Nanobody variants against a Crp/Fnr family regulator

A lone phenylalanine was the only aromatic residue at this site on the Crp/Fnr family transcriptional regulator from Sediminispirochaeta. The site also held aliphatic side chains, a loop with accessible backbone, and charges of both signs.

Target sequence: MNELDRLKQIALFSEFADKPERIQKILAVAERVQVRAGEVIIKEGDVGDTLFIILEGSVRIIKKTLQNEPYTVVILKENENVYFGELALVDSDRRSATVIAESDCSLISLARNSFLTLCREDYELGFRVVLQIAKKLSSSLRKMNQDVITLFEALVSEVDGEDLS

Starting nanobody sequence: QVQLQESGGGLVQPGGSLRLSCSASGSISSYGYVGWYRQALGKQRELVANILDDGLKIYIDSVKGRFTISRDNAKNMVYLQMNSLKPEDTAVYFCNAAPAYDSSRPRPDSYWGQGTQVTVSS

Numbering ran sequentially along each chain, with no antibody scheme. All structures were predicted, and each reported effect reflects a computed assessment of the interface, not a measurement.

In the starting model, binder CDR3 placed Y101 against target V33, I41 and F52, and paired D102 with target R95. CDR2 met target K43 and K64, while binder Y33 in CDR1 lay on target E39 and V40. This design was the first baseline, the running best from which each variant was made and against which it was compared.

Variant 1 combined D54->N in CDR2 with Y101->F in CDR3 and ranked much lower. The model could not place it reliably. Binder D54 had formed a salt bridge with target K64, and binder Y101 had occupied the hydrophobic patch around target F52. Both replacements roughly preserved shape, so the missing charge or hydroxyl may have mattered.

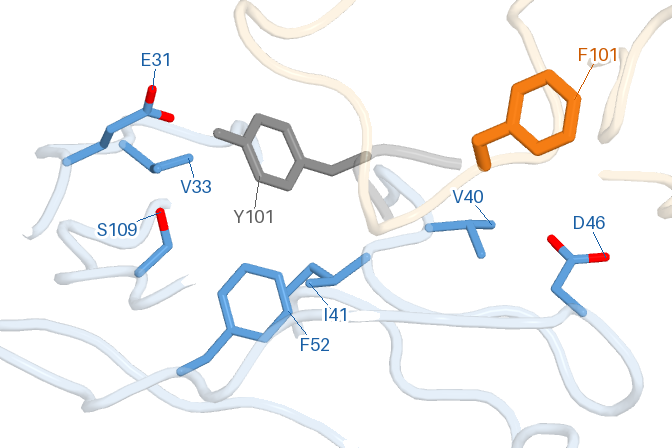
Y101->F near target V33, I41 and F52, with the old side chain gray, the new one orange and target residues blue. These views use one predicted model apiece and draw its polar contacts as dashes; the text goes by what most predictions agree on, which may be fewer bonds.

Variant 2, L52->I in CDR2 and S103->D in CDR3, left predicted affinity essentially unchanged. The isoleucine kept the leucine's packing on target K43 and also reached target V40. Binder S103 had only grazed target D46, and the aspartate found no lasting partner. An aliphatic swap and the loss of a marginal contact seemed tolerable, but neither was carried forward.

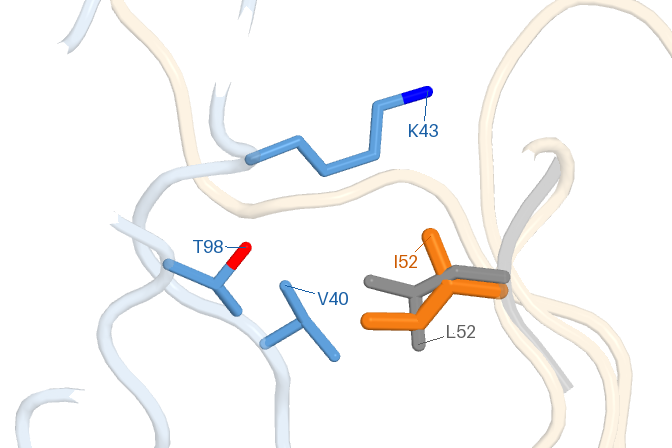
L52->I beside target V40, K43 and T98.

In variant 3, Y33->N, L52->D and D54->P were predicted to weaken binding greatly. No dependable pose emerged. The original side chains had covered target E39, V40 and K43 and paired with target K64. Small polar residues offer less packing surface, and proline both removes the charge and constrains the backbone, so any of the three could have contributed.

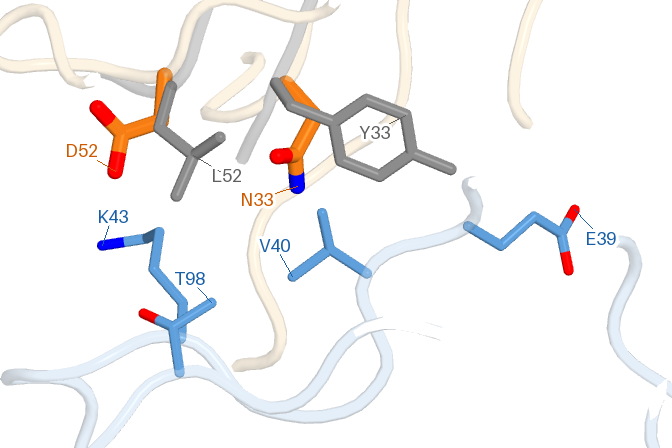
Y33->N and L52->D with target E39, V40 and K43.

Variant 4 carried Y33->W, D54->F and S103->F, and its predicted affinity was far lower. Its position on the target was uncertain. Phenylalanine could not reproduce the salt bridge from binder D54 to target K64, and added bulk in all three CDRs may have been hard to accommodate.

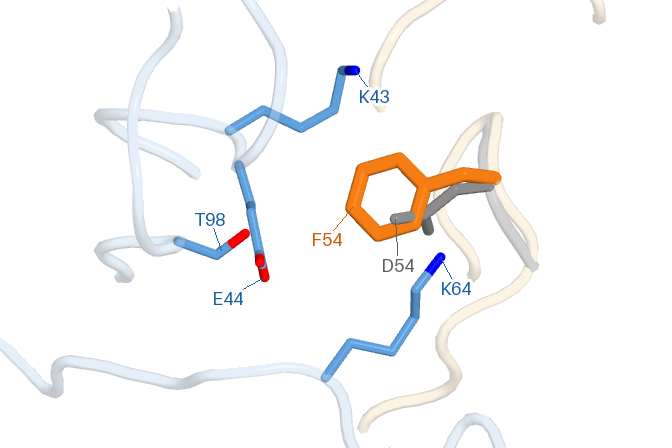
D54->F near target K43, E44 and K64.

Variant 5, with Y33->N, N50->Y and Y101->R, ranked lower. The binder shifted, and its R101 left the hydrophobic patch to lie along target V40 and K43 and form a salt bridge with target D46. Binder N33 hydrogen-bonded to the backbone of target G38, while binder Y50 in CDR2 traded such a bond for packing on target G38 and I100. The new contacts apparently did not make up for those lost, which included the packing of binder L52 and D53 on target K43.

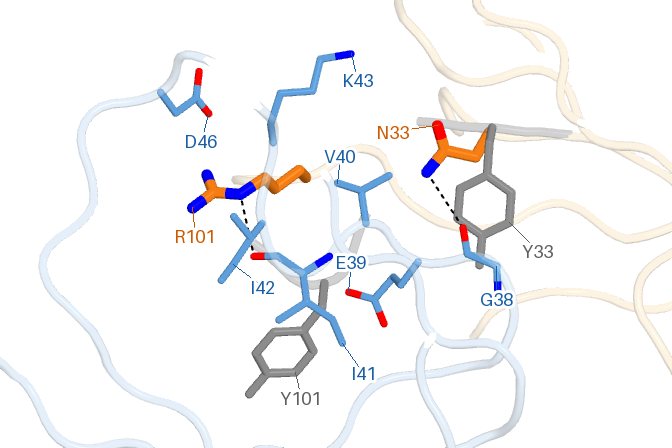
Y101->R and Y33->N along target G38, V40, K43 and D46.

Variant 6 made S103->G and S104->G in CDR3 and ranked higher, becoming the baseline. Binder G103 only brushed target T50 and F52, and position 104 had no consistent contact before or after. Elsewhere, binder R105 reached target E31 and binder R107 bonded to the backbone of target Q34. Binder D102 moved away from target I42 and D49 and toward target D46. The flexibility of glycine may have let the surrounding loop settle more favorably.

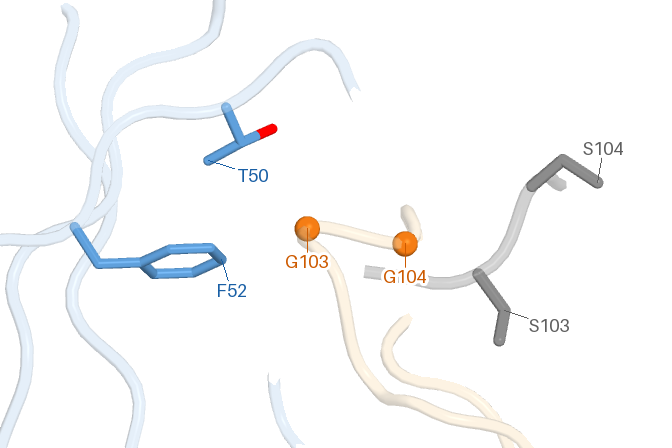
S103->G and S104->G near target T50 and F52.

Y33->K and Y101->S, in variant 7, gave much lower predicted affinity. Binder K33 formed a salt bridge with target E39, but binder S101 touched only target V40, leaving the hydrophobic patch. The pose moved, and binder D102 lost its backbone hydrogen bond to target I41. As in variant 5, a new ion pair seemed a poor exchange for aromatic packing.

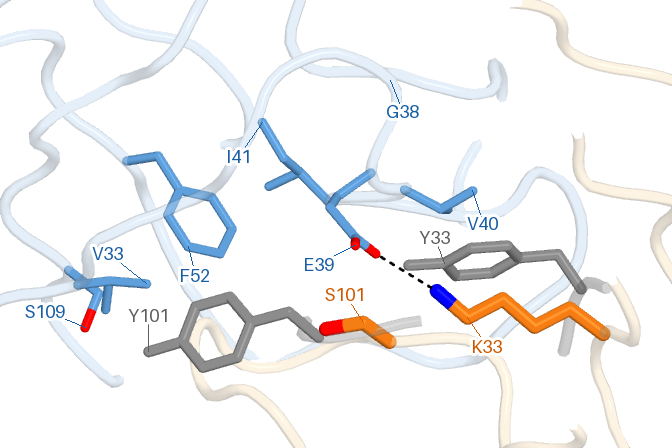
Y101->S and Y33->K with target V33, E39, V40 and F52.

Variant 8 paired G32->R in CDR1 with G103->A and ranked far lower. It yielded no trustworthy placement. The glycines had made only glancing contacts, binder G32 with target K43 and binder G103 with target T50 and F52, which did little to explain the drop. An arginine near a lysine, or a stiffer CDR3, might have been responsible.

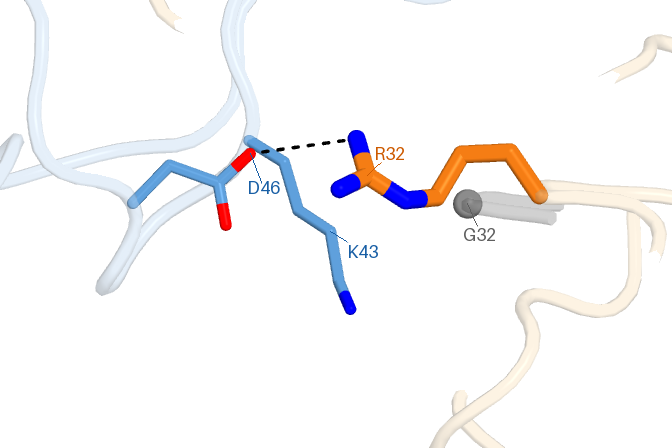
G32->R near target K43 and D46.

For variant 9, Y33->I, D54->W and G103->T were predicted to weaken binding. Binder W54 packed against target K64, N68 and P70 in place of the salt bridge. Binder I33 kept target V40 but lost target E39, and binder T103 skimmed target V33, V35 and I41. In the shifted pose, binder Y37 and N50 lost hydrogen bonds to the target backbone. The tryptophan's packing may have offset only part of these losses.

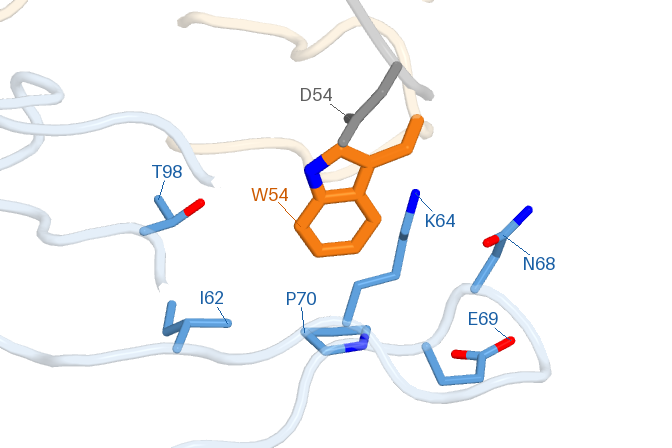
D54->W with target K64, N68 and P70.

Variant 10 carried Y31->F in CDR1 and A100->V in CDR3, and predicted affinity was higher. Binder residue 31 had no persistent target contact in either form. Where binder A100 had touched only target V40, the valine reached target V40, I42 and K43. Fuller hydrophobic packing on this loop was the likeliest explanation, although the valine was not tested alone. Both replacements entered the baseline.

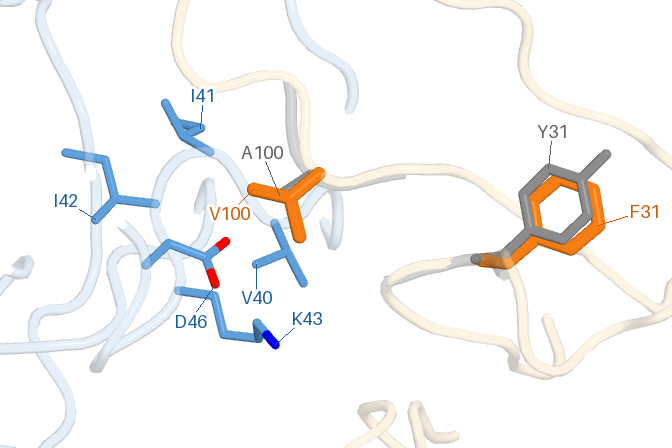
A100->V and Y31->F with target V40, I42 and K43.

With L52->N, D54->L and R105->T, variant 11 ranked much lower. The prediction did not settle on a binding mode. In the baseline, binder L52 had rested on target V40 and K43, binder D54 had paired with target K64, and binder R105 in CDR3 had lain against target E31. Making a packing residue polar while removing charges plausibly disrupted these contacts.

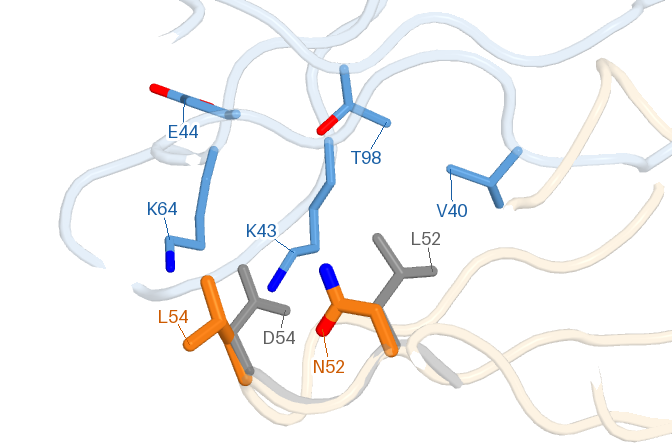
L52->N and D54->L near target V40, K43 and K64.

Variant 12 combined G32->S, D53->N and P99->N, one in each CDR, and was predicted to strengthen binding. Binder N53 still packed on target K43, with a hydrogen bond replacing the salt bridge, so a charge there appeared dispensable. Binder S32 and N99 came into light contact with target K43 and V40, respectively. Binder Y37 left target R36 and bonded to the backbone of target G38, and binder Y101 gained a bond to the backbone of target Q34. The benefit may therefore have been indirect. All three replacements were carried forward.

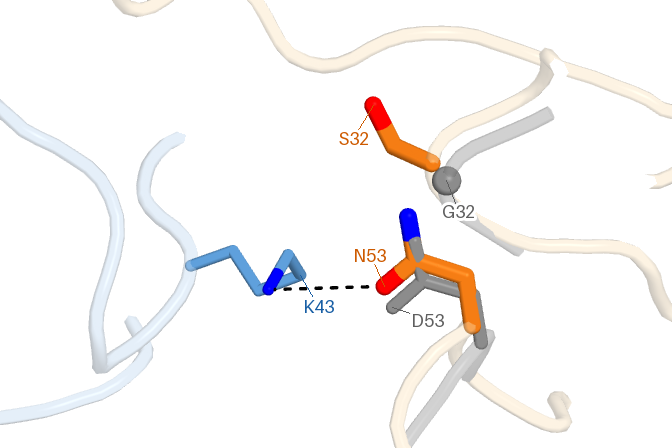
D53->N and G32->S beside target K43.

Variant 13, L56->V in CDR2 and D102->T in CDR3, had far lower predicted affinity. The shorter valine held target K64 and P70 but lost target E69. Binder D102 had formed a salt bridge with target R95, packed on target I42 and bonded to the backbone of target I41 and D49, whereas the threonine merely grazed target T50. Neighboring binder Y101 also lost contacts. Loss of the aspartate's network seemed the larger cost, though the replacements were not separated.

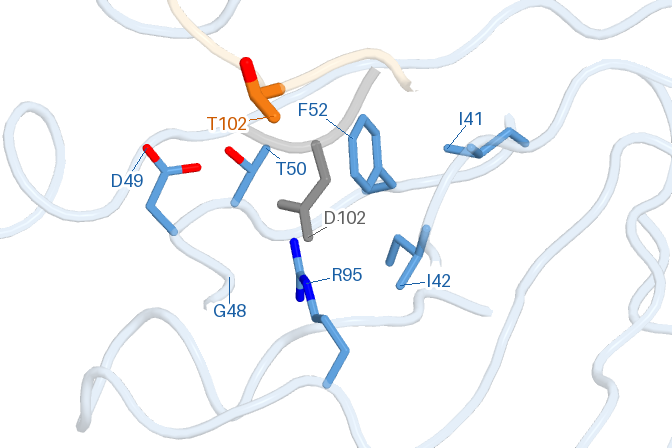
D102->T among target I41, D49, T50 and R95.

In variant 14, N53->H, D54->G and D102->G were predicted to weaken binding sharply. No reliable complex was obtained. The glycines removed the carboxylates that had paired with target K64 and R95, and the histidine replaced a hydrogen-bonding partner of target K43. CDR2 and CDR3 may thus have lost their anchors together.

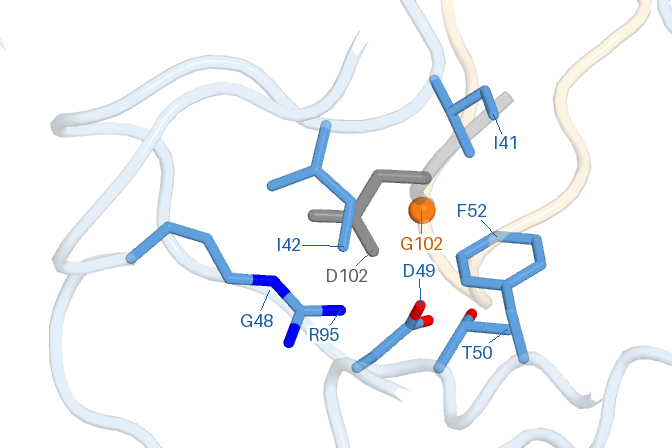
D102->G near target I41, I42, D49 and R95.

Variant 15 made D54->Q and Y101->R and ranked much lower. Binder Q54 gave up target K64 and hydrogen-bonded instead to target K43 and the backbone of target E44. Binder Y101 had packed on target V33, V35, E39, I41 and F52, but the arginine retained only target V33 and none of the hydrogen bonds. A flexible, charged side chain again appeared ill suited to this largely nonpolar patch.

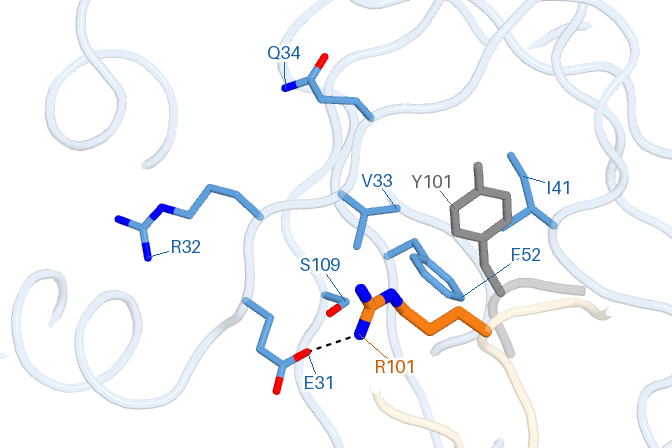
Y101->R with target V33, Q34, I41 and F52.

L56->N and I58->A, both in CDR2, gave variant 16 a much lower predicted affinity. Its pose was unresolved. Binder L56 had lain across target K64, E69 and P70, and binder I58 against target I100. A polar amide and a small methyl group probably could not supply the same nonpolar cover for these strands.

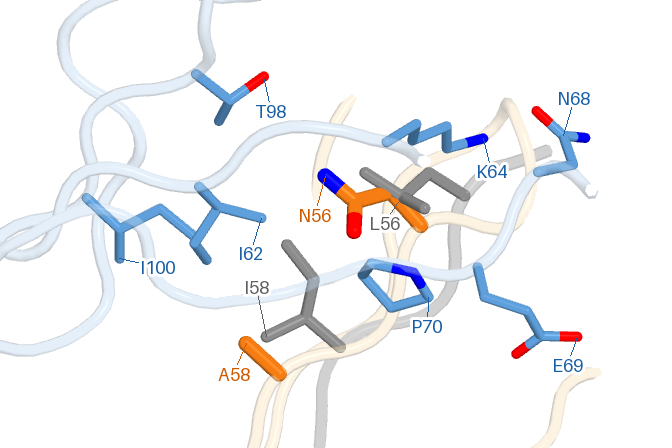
L56->N and I58->A near target K64, E69, P70 and I100.

Variant 17, with V100->T and R107->P in CDR3, ranked far lower. It could not be positioned with confidence. Binder V100 had packed on target V40 and I41, where threonine would put a hydroxyl in place of a methyl. Binder R107 no longer had a stable target contact in this baseline, but proline could have distorted the loop. Either explanation remained possible.

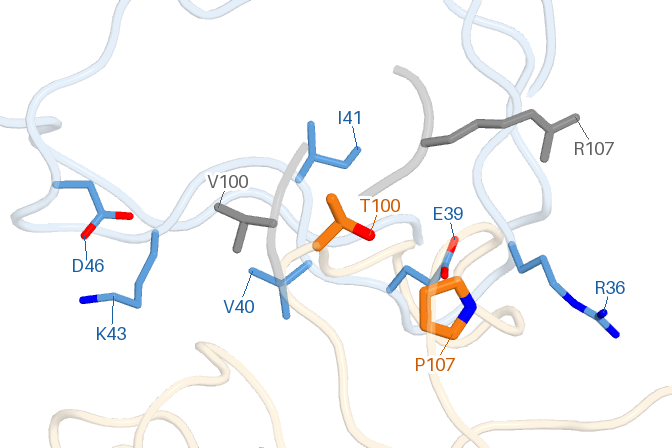
V100->T and R107->P with target R36, V40 and I41.

The best design overall was variant 12, which ranked far higher than the start. It carried Y31->F, G32->S, D53->N, P99->N, A100->V, S103->G and S104->G.

Final sequence: QVQLQESGGGLVQPGGSLRLSCSASGSISSFSYVGWYRQALGKQRELVANILNDGLKIYIDSVKGRFTISRDNAKNMVYLQMNSLKPEDTAVYFCNAANVYDGGRPRPDSYWGQGTQVTVSS

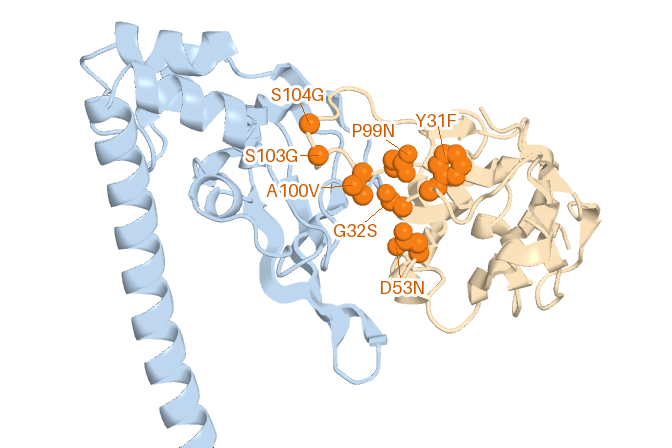
The final complex, with the target pale blue, the binder pale orange and side chains that differ from the start shown as orange spheres.

Taken together, the predictions favored a binder that hydrogen-bonded to the target backbone from G38 to I41 and covered the nonpolar surface nearby. In CDR3 this meant valine at 100 against target V40 and I41, tyrosine at 101 over target V33, V35 and F52, and aspartate at 102 facing target R95. Glycines were favored at binder 103 and 104, where their backbones bonded to target D49 in the final model. In CDR2 the preferred pattern was aspartate at 54 for target K64, a hydrogen-bonding residue at 53 for target K43, and aliphatic side chains at 52, 56 and 58. Binder Y33, Y37, L47 and N50 completed the contact along target G38 to V40.

The predictions disfavored variants that removed the acid at binder 54 or 102, replaced the tyrosine at 33 or 101, made 52, 56 or 100 polar, or restored a side chain at 103. Because every variant combined replacements, these preferences remained inferences, best supported at binder 54 and 101, where every variant with a replacement ranked lower.